A lone phenylalanine was the only aromatic residue in the site, which otherwise consisted of strands and loops of a gamma-butyrobetaine hydroxylase-like N-terminal domain-containing protein from Chloroflexota. The binder was a nanobody. All structures and binding outcomes were predictions, with no affinity measurements behind them.

Target sequence: MMNMDRRSTQPPKPANITVDRNSGYLRITWLDGHVSDYSLQWVRSHCPCATCREERRVAALDTDPLRLHSGPPPSTQVAGAELVGNYALRLRWSDGHDSGIFSFEALRRSCPCAACNPDGPPPFLPDY

Starting nanobody: EVQLVESGGGLVQAGGSLRLSCVASGIIRVLIHMAWYRQPPGNERDWVATILFDETNYADSVKGRFTVSRDNAKNTLYLQMNSLEPEDTATYYCWDKKLKIWGQGTLVTVSS

Here is the predicted structure of the unmutated complex.
């Protein structure tokens, strides 16, 4: 009935993380050999920081089609990437946004491949 | 394409210290599972140290003298080498264990 090996409680750990600015994706190879390729546009638009989640919550309530946000759209260019302890990745975007902490558990759960998420990946954190 | 580039080698007197650096170039790469190897003249490459996240392991011949570390903000792997001996003379290579790529190496010469 239950596949305990497939649903192990051990946290997923990456073996390799690269960001290719030209192709616009983040690639993670996990220790079990699985490969996840995330669109940088999708990663930025689903940033799990409190500010971005609140902005998405407020935007979802606004039905005015003529409302415009001030300023340029958020950057999808990555300026840096670094580990946070043993559990997460922090991305720094070229516009200076750097408050998103992407846990490896969330990244693995949100792998966009058809085997992992045939209906598309869930957001890194639940929206309200 | 990812390339690893070592630097910091040179000539040093026995008992001295050097710090080697390894960076990835070409794309942004987080250096997670990395190793240092060395190749003494006329010999095969020998393992020196491994780092996986914050866990480190060392060859017995360098324990207590060498320290591997990573600066995550700079995406740079370091090897601090203290109390150097002439037997430490070698070309030092960084190795990415998951991509299975080597750097070009940096020469360390320890004179007596």
């Amino acid at each position: 009935m239950m596949n305990m090996d497939r649903r192990s409680t051990q946290p997923p750990k990456p073996a390799n993380i690269t960001v290719d600015r030209n192709s616009g994706y983040l690639r993670i190879t996990w220790l079990d050999g699985h490969v996840s390729d995330y669109s940088l546009q999708w990663v930025r638009s689903h940033c799990p920081c409190a500010t971005c989640r609140e902005e998405r919550r407020v935007a979802a309530l606004d039905t005015d089609p003529l409302r415009l946000h001030s300023g340029p759209p958020p950057s999808t260019q990555v300026a840096g990437a670094e580990l946070v302890g043993n559990y997460a990745l922090r991305l720094r975007w070229s516009d200076g946004h750097d408050s998103g902490i992407f846990s490896f558990e969330a990244l693995r759960r949100s792998c966009p491949c058809a085997a992992c998420n045939p209906d598309g990946p869930p957001p890194f954190l639940p929206d309200y | 394409e990812v390339q690893l580039v070592e630097s910091g080698g040179g000539l040093v007197q026995a008992g001295g210290s050097l710090r080697l650096s390894c960076v990835a170039s070409g794309i942004i790469r987080v250096l997670i599972h990395m190793a240092w190897y060395r190749q003494p003249p006329g010999n095969e490459r020998d393992w020196v140290a491994t780092i996986l996240f914050d866990e480190t392991n060392y060859a017995d011949s360098v324990k207590g003298r060498f320290t591997v570390s990573r600066d995550n903000a700079k995406n740079t792997l370091y090897l601090q080498m203290n109390s150097l001996e002439p037997e430490d003379t070698a070309t030092y290579y960084c190795w990415d264990k998951k991509l299975k790529i080597w750097g070009q190496g940096t020469l360390v010469t320890v004179s007596s």

Residues were numbered sequentially along each chain, without an antibody numbering scheme. Every mutation was made in the binder, and each candidate was compared with the incumbent, the best design up to that point.

## Candidate 1

The first candidate carried p.Arg29Leu+p.Ile32Arg in CDR1. Arg29 had hydrogen-bonded to target Asn16 and touched Thr18, while Ile32 lay against target Pro14 through Ile17 and Leu83. The change seemed to hurt predicted binding severely. No reliable pose emerged. Either the lost hydrogen-bond donor or a charge on a largely nonpolar patch could have been responsible.

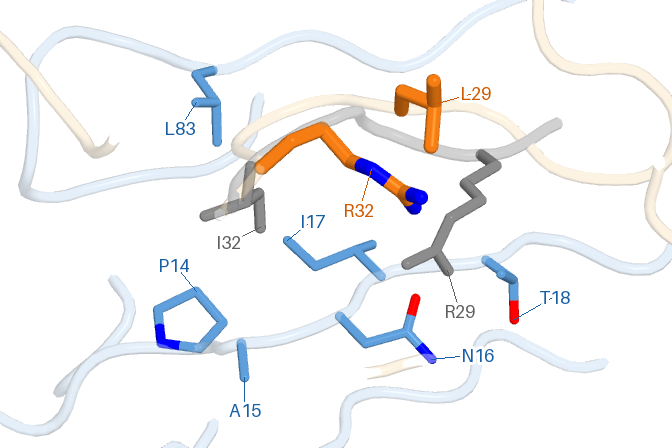
Mutations p.Arg29Leu+p.Ile32Arg, overlaid on the earlier pose near target Asn16, Thr18 and Leu83, with old side chains gray, new ones orange and target residues blue. The close-ups each come from a single predicted structure, whose polar contacts are dashed; the description keeps to bonds found in a majority of the models.

## Candidate 2

The p.Ile28Ala mutation shortened a CDR1 residue that touched target Val19, Arg21 and Val78 and shared a backbone hydrogen bond with Val19. Following it, the complex showed impaired binding in the prediction. The pose was uncertain, perhaps because a methyl group covered too little of this surface.

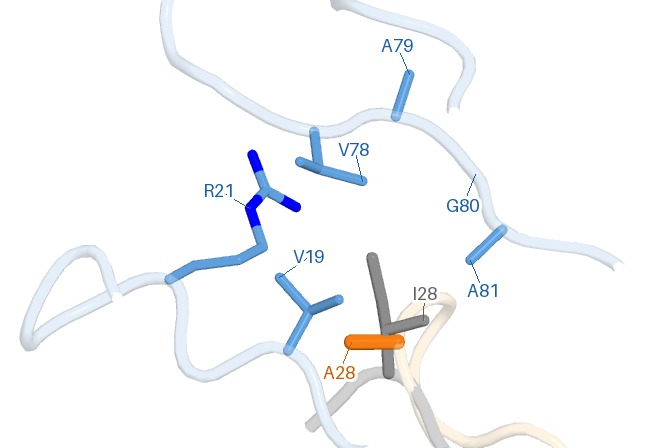
Mutation p.Ile28Ala near target Val19, Arg21 and Val78.

## Candidate 3

In p.Arg29Gln+p.Leu99His, both original residues had contacted target Asn16, Leu99 from CDR3, and Arg29 had also reached Thr18. With the pair applied, predicted binding went down. The binder could not be placed with confidence. Glutamine could still donate hydrogen bonds but lacked the charge, although its effect was inseparable from the histidine's.

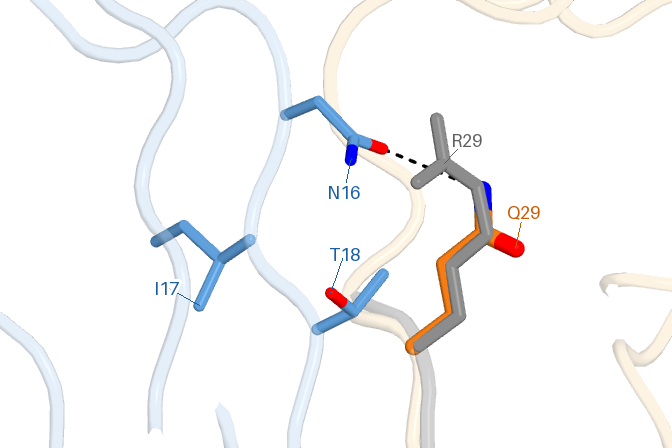
Mutation p.Arg29Gln near target Asn16, Ile17 and Thr18.

## Candidate 4

The p.Phe53Val mutation removed a CDR2 ring that rested against target Lys13, Pro14, Leu83, Asn86 and Phe104. It seemed to hurt modelled binding. No dependable arrangement was found; valine, short and branched beside the backbone, probably fitted this broad patch poorly.

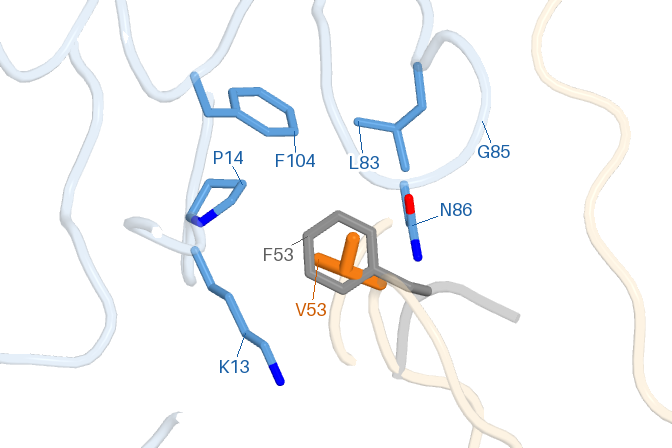
Mutation p.Phe53Val near target Pro14, Leu83 and Phe104.

## Candidate 5

With p.Ile28Gln, an amide replaced the hydrocarbon beside target Val19, Arg21 and Val78. The resulting complex showed impaired computed binding. Its geometry was unresolved, but a polar group plausibly made a poor neighbour for the valines.

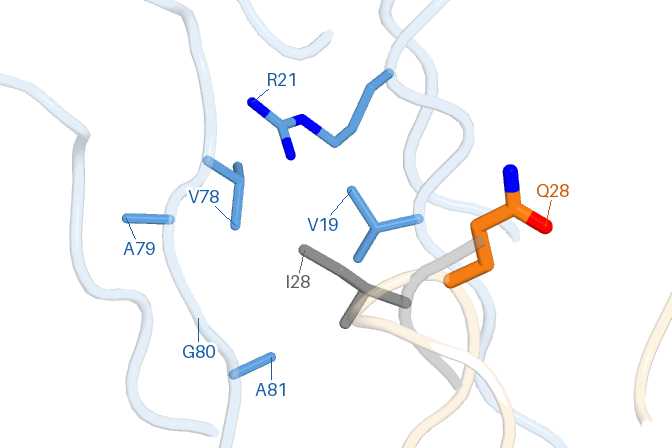
Mutation p.Ile28Gln near target Val19, Arg21 and Val78.

## Candidate 6

The p.Ile32Trp+p.Leu99Arg pair enlarged the residue facing target Pro14 through Ile17 and Leu83, and charged the one touching Asn16. Once it was applied, predicted binding fell sharply. No credible pose remained. Tryptophan may have crowded the patch, though the arginine could also have contributed.

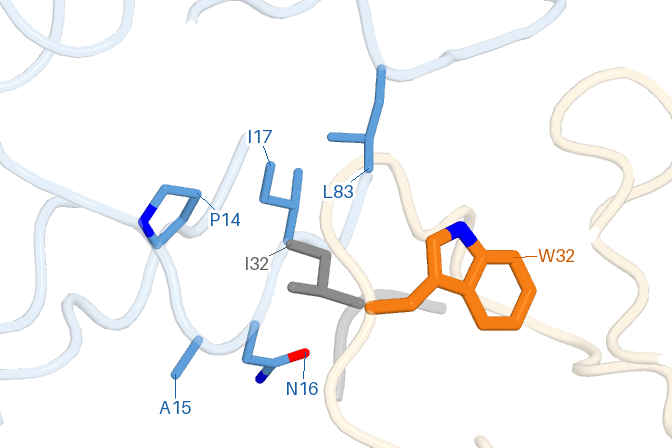
Mutation p.Ile32Trp, overlaid on the earlier pose near target Pro14, Ile17 and Leu83.

## Candidate 7

The p.Ile27Val mutation trimmed a CDR1 side chain lying against target Thr18 and Asp20. The change seemed to help predicted binding, and the candidate became the incumbent. Val27 touched only Thr18, and binder Arg29 now hydrogen-bonded to that threonine. The smaller neighbour may have let the arginine settle differently.

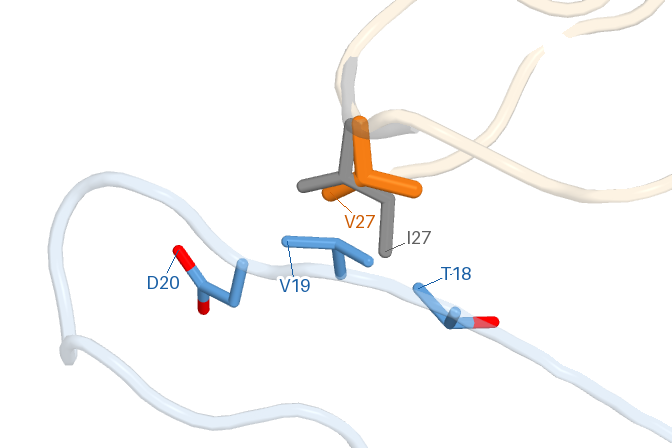
Mutation p.Ile27Val near target Thr18, Val19 and Asp20.

## Candidate 8

In p.Arg29Lys, a shorter cation replaced the arginine that hydrogen-bonded to target Asn16 and Thr18. Following this mutation, the complex showed greatly improved binding in the model, and Lys29 was carried forward with Val27. The lysine kept the bond to Asn16 and lay against Thr18, while binder framework Asn75 gained a hydrogen bond to the backbone of target Ala81. A slimmer donor may have allowed closer seating.

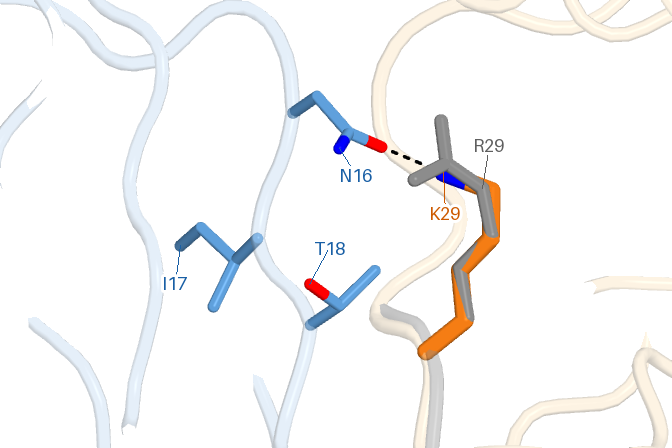
Mutation p.Arg29Lys near target Asn16, Ile17 and Thr18.

## Candidate 9

The p.Val30Ser mutation altered a CDR1 residue that nestled among target Ile17, Ala81 and Leu83, with a backbone hydrogen bond to Ile17. With serine in place, computed binding went down steeply. The model gave no trustworthy pose. A small hydroxyl-bearing side chain was probably ill suited to such hydrophobic surroundings.

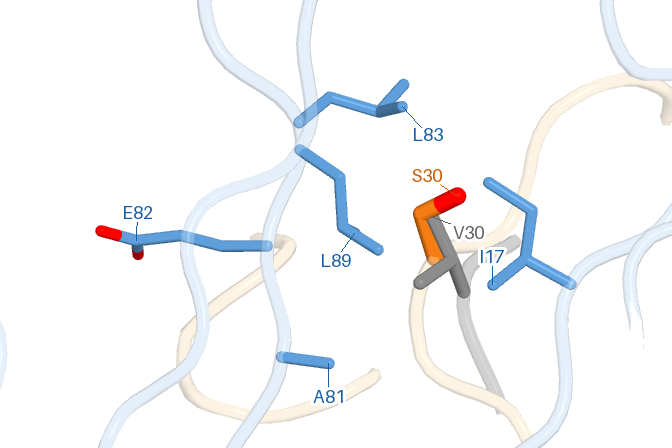
Mutation p.Val30Ser, overlaid on the earlier pose near target Ile17, Ala81 and Leu83.

## Candidate 10

The p.Ile28Asn mutation replaced a residue that by now touched target Val19, Arg21 and Val78 through Ala81. It seemed to hurt predicted binding badly. The pose was again uncertain. Together with the alanine and glutamine results, this suggested a need for both bulk and nonpolar character.

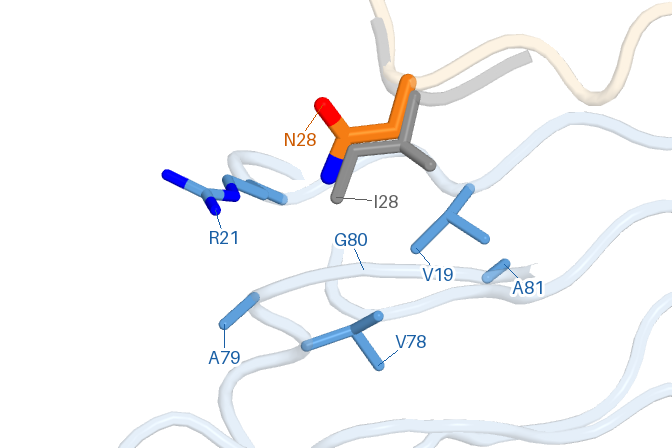
Mutation p.Ile28Asn near target Val19, Arg21 and Val78 through Ala81.

## Candidate 11

The p.Val27Ile+p.Ile28Pro pair restored isoleucine beside target Thr18 and changed the residue whose backbone bonded to Val19. Afterwards, the complex showed severely impaired binding in the prediction. No firm placement emerged. Proline lacks an amide hydrogen and may have disrupted the backbone pairing, but the candidate also reversed a favourable mutation.

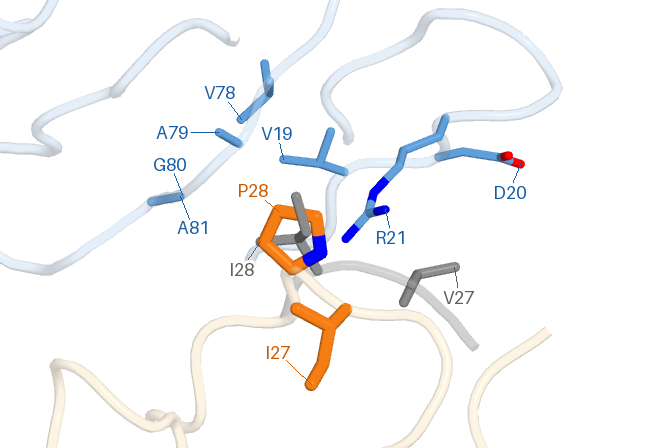
Mutations p.Val27Ile+p.Ile28Pro near target Val19, Asp20, Arg21 and Val78.

## Candidate 12

With p.Phe53His, a polar ring replaced the one touching target Lys13, Pro14, Leu83 and Asn86. Predicted binding stayed about flat, and the incumbent was retained. His53 kept contact with Lys13 and Pro14 and hydrogen-bonded to the Pro14 backbone. Binder Lys98 gained contact with target Asn16, while binder Asn75 lost its bond to Ala81. These gains and losses may have cancelled.

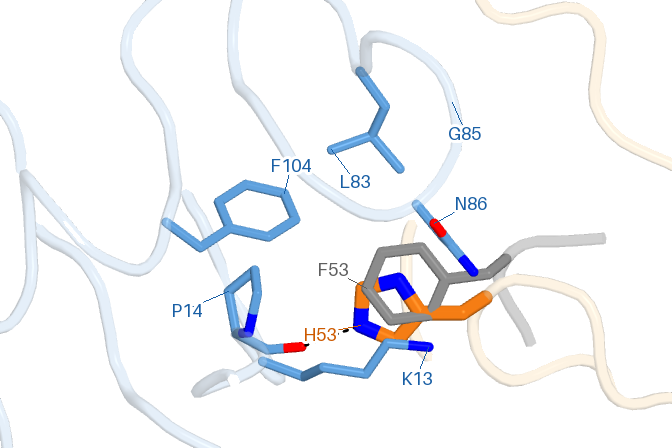
Mutation p.Phe53His near target Lys13, Pro14 and Leu83.

## Candidate 13

The p.Phe53Glu mutation put an acid where the ring had met target Lys13, Pro14, Leu83 and Asn86. The change seemed to hurt modelled binding greatly. Glu53 only grazed Lys13 and Asn86, and the bond from binder Asn75 to target Ala81 disappeared. The nearby lysine apparently could not compensate for the lost nonpolar contact.

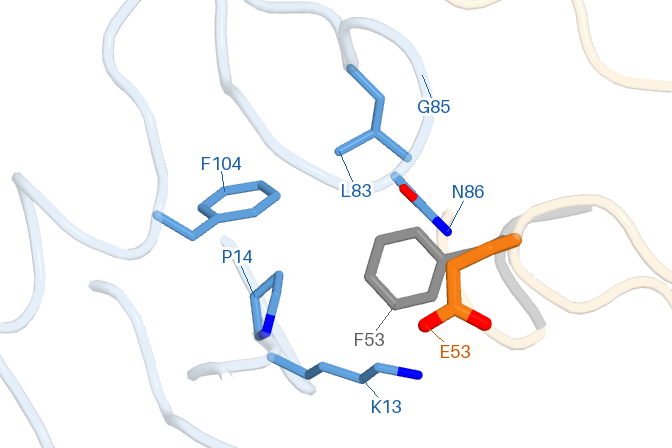
Mutation p.Phe53Glu near target Lys13, Leu83 and Asn86.

## Candidate 14

The p.Ile28Tyr+p.Phe53Asn pair changed the residues facing target Val19 and Val78 on one side and Pro14 and Leu83 on the other. Following it, the complex showed much weaker predicted binding. The binder had no well-defined position. Tyrosine may have been too large or asparagine too small and polar; neither was tested alone.

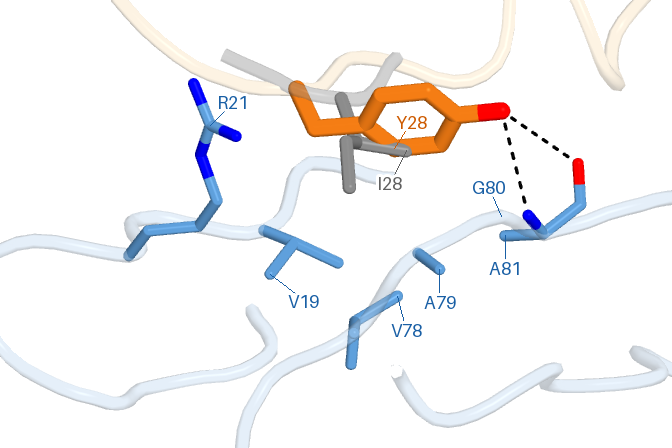
Mutation p.Ile28Tyr near target Val19, Arg21 and Val78.

## Candidate 15

In p.Phe53Leu, an aliphatic side chain replaced the ring beside target Lys13, Pro14, Leu83 and Asn86. With it applied, computed binding stayed roughly level, and Phe53 was kept. Leu53 touched Lys13 and Leu83. Binder Asp54 gained a hydrogen bond to target Asn86, and binder Lys98 reached target Asn16 and Thr29. Aromaticity therefore appeared dispensable.

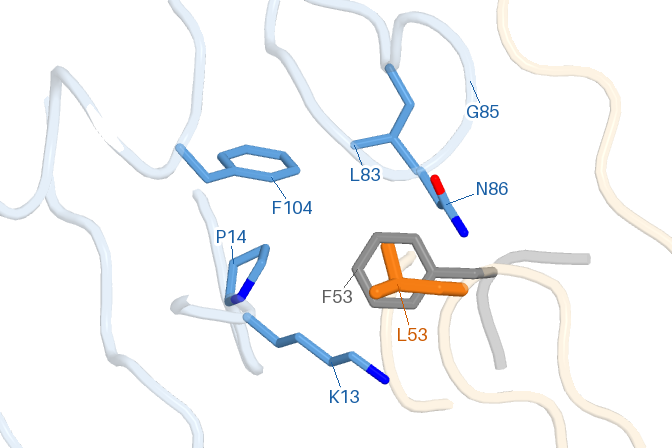
Mutation p.Phe53Leu near target Lys13, Leu83 and Asn86.

## Candidate 16

The p.Leu31Phe+p.Thr56Ile pair altered CDR1 and CDR2 residues that had no persistent contact with the target. The change seemed to help predicted binding, and both mutations joined the incumbent. Phe31 only brushed target Leu83, and Ile56 still made no lasting contact. In the binder framework, Asn72 gained packing and a hydrogen bond with target Glu82, and the Ala73 backbone bonded to target Arg92. Binder Ile28 lost its packing with Val19, Ala79 and Gly80. The mutations' own contacts did not explain the gain, which may have been indirect and could not be assigned to either.

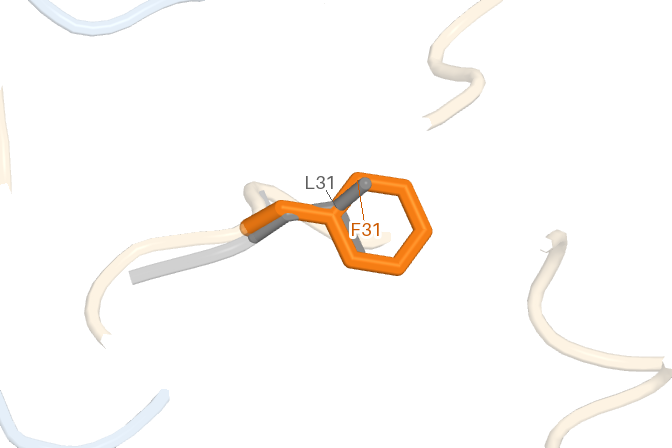
Mutation p.Leu31Phe, with no target residue close enough to be drawn.

## Candidate 17

The p.Phe53Ile mutation replaced a ring that now touched target Pro14, Leu83 and Asn86. Following it, the complex showed strongly impaired binding in the model. Ile53 kept Pro14 and Asn86 but lost Leu83, and the framework bonds to target Glu82 and Arg92 vanished, despite new contacts from binder Ile32 and Lys98. Since valine also fared poorly whereas leucine and histidine were tolerated, branching beside the backbone was a plausible cause, although the backgrounds differed.

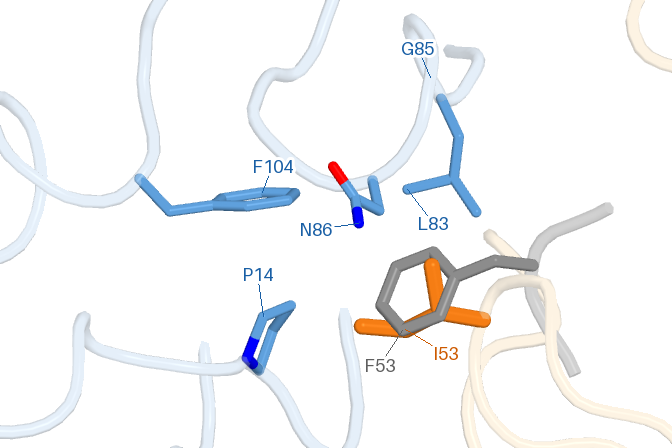
Mutation p.Phe53Ile near target Pro14, Leu83 and Asn86.

## Final design and target preferences

The best design was candidate 16, carrying p.Ile27Val+p.Arg29Lys+p.Leu31Phe+p.Thr56Ile. It was predicted to bind far better than the starting nanobody, with a confidently modelled interface.

Final nanobody: EVQLVESGGGLVQAGGSLRLSCVASGVIKVFIHMAWYRQPPGNERDWVATILFDEINYADSVKGRFTVSRDNAKNTLYLQMNSLEPEDTATYYCWDKKLKIWGQGTLVTVSS

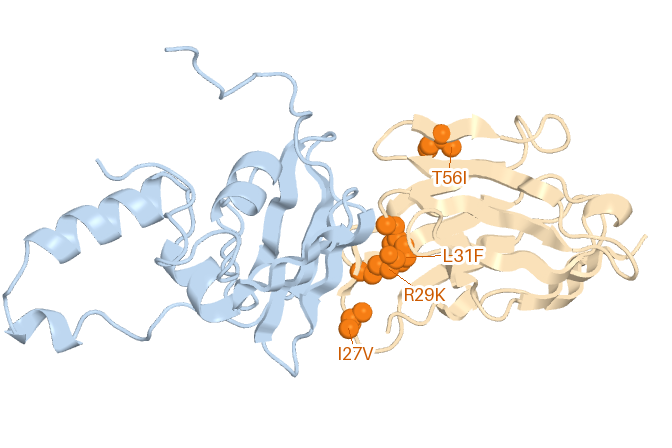
The final complex, with the target pale blue, the binder pale orange and side chains differing from the start as orange spheres.

The predictions favoured a CDR1 paired through its backbone with target Ile17 and Val19, with Ile28 and Val30 supplying nonpolar bulk toward target Val78, Ala81 and Leu83. Beside target Thr18 and Asn16, they preferred valine at binder position 27 and lysine at 29. Binder Ile32 and Leu99 appeared worth retaining, although they were changed only in combinations. Position 53, near target Pro14 and Leu83, accepted phenylalanine, histidine or leucine. Framework hydrogen bonds to target Ala81, Glu82 and Arg92 accompanied the improved designs, and Phe31 and Ile56 were supported only as a pair.

The predictions disfavoured small or polar residues at binder position 28, serine at 30, and valine, isoleucine or glutamate at 53. Less certainly, they argued against proline or tyrosine at 28 and arginine or tryptophan at 32.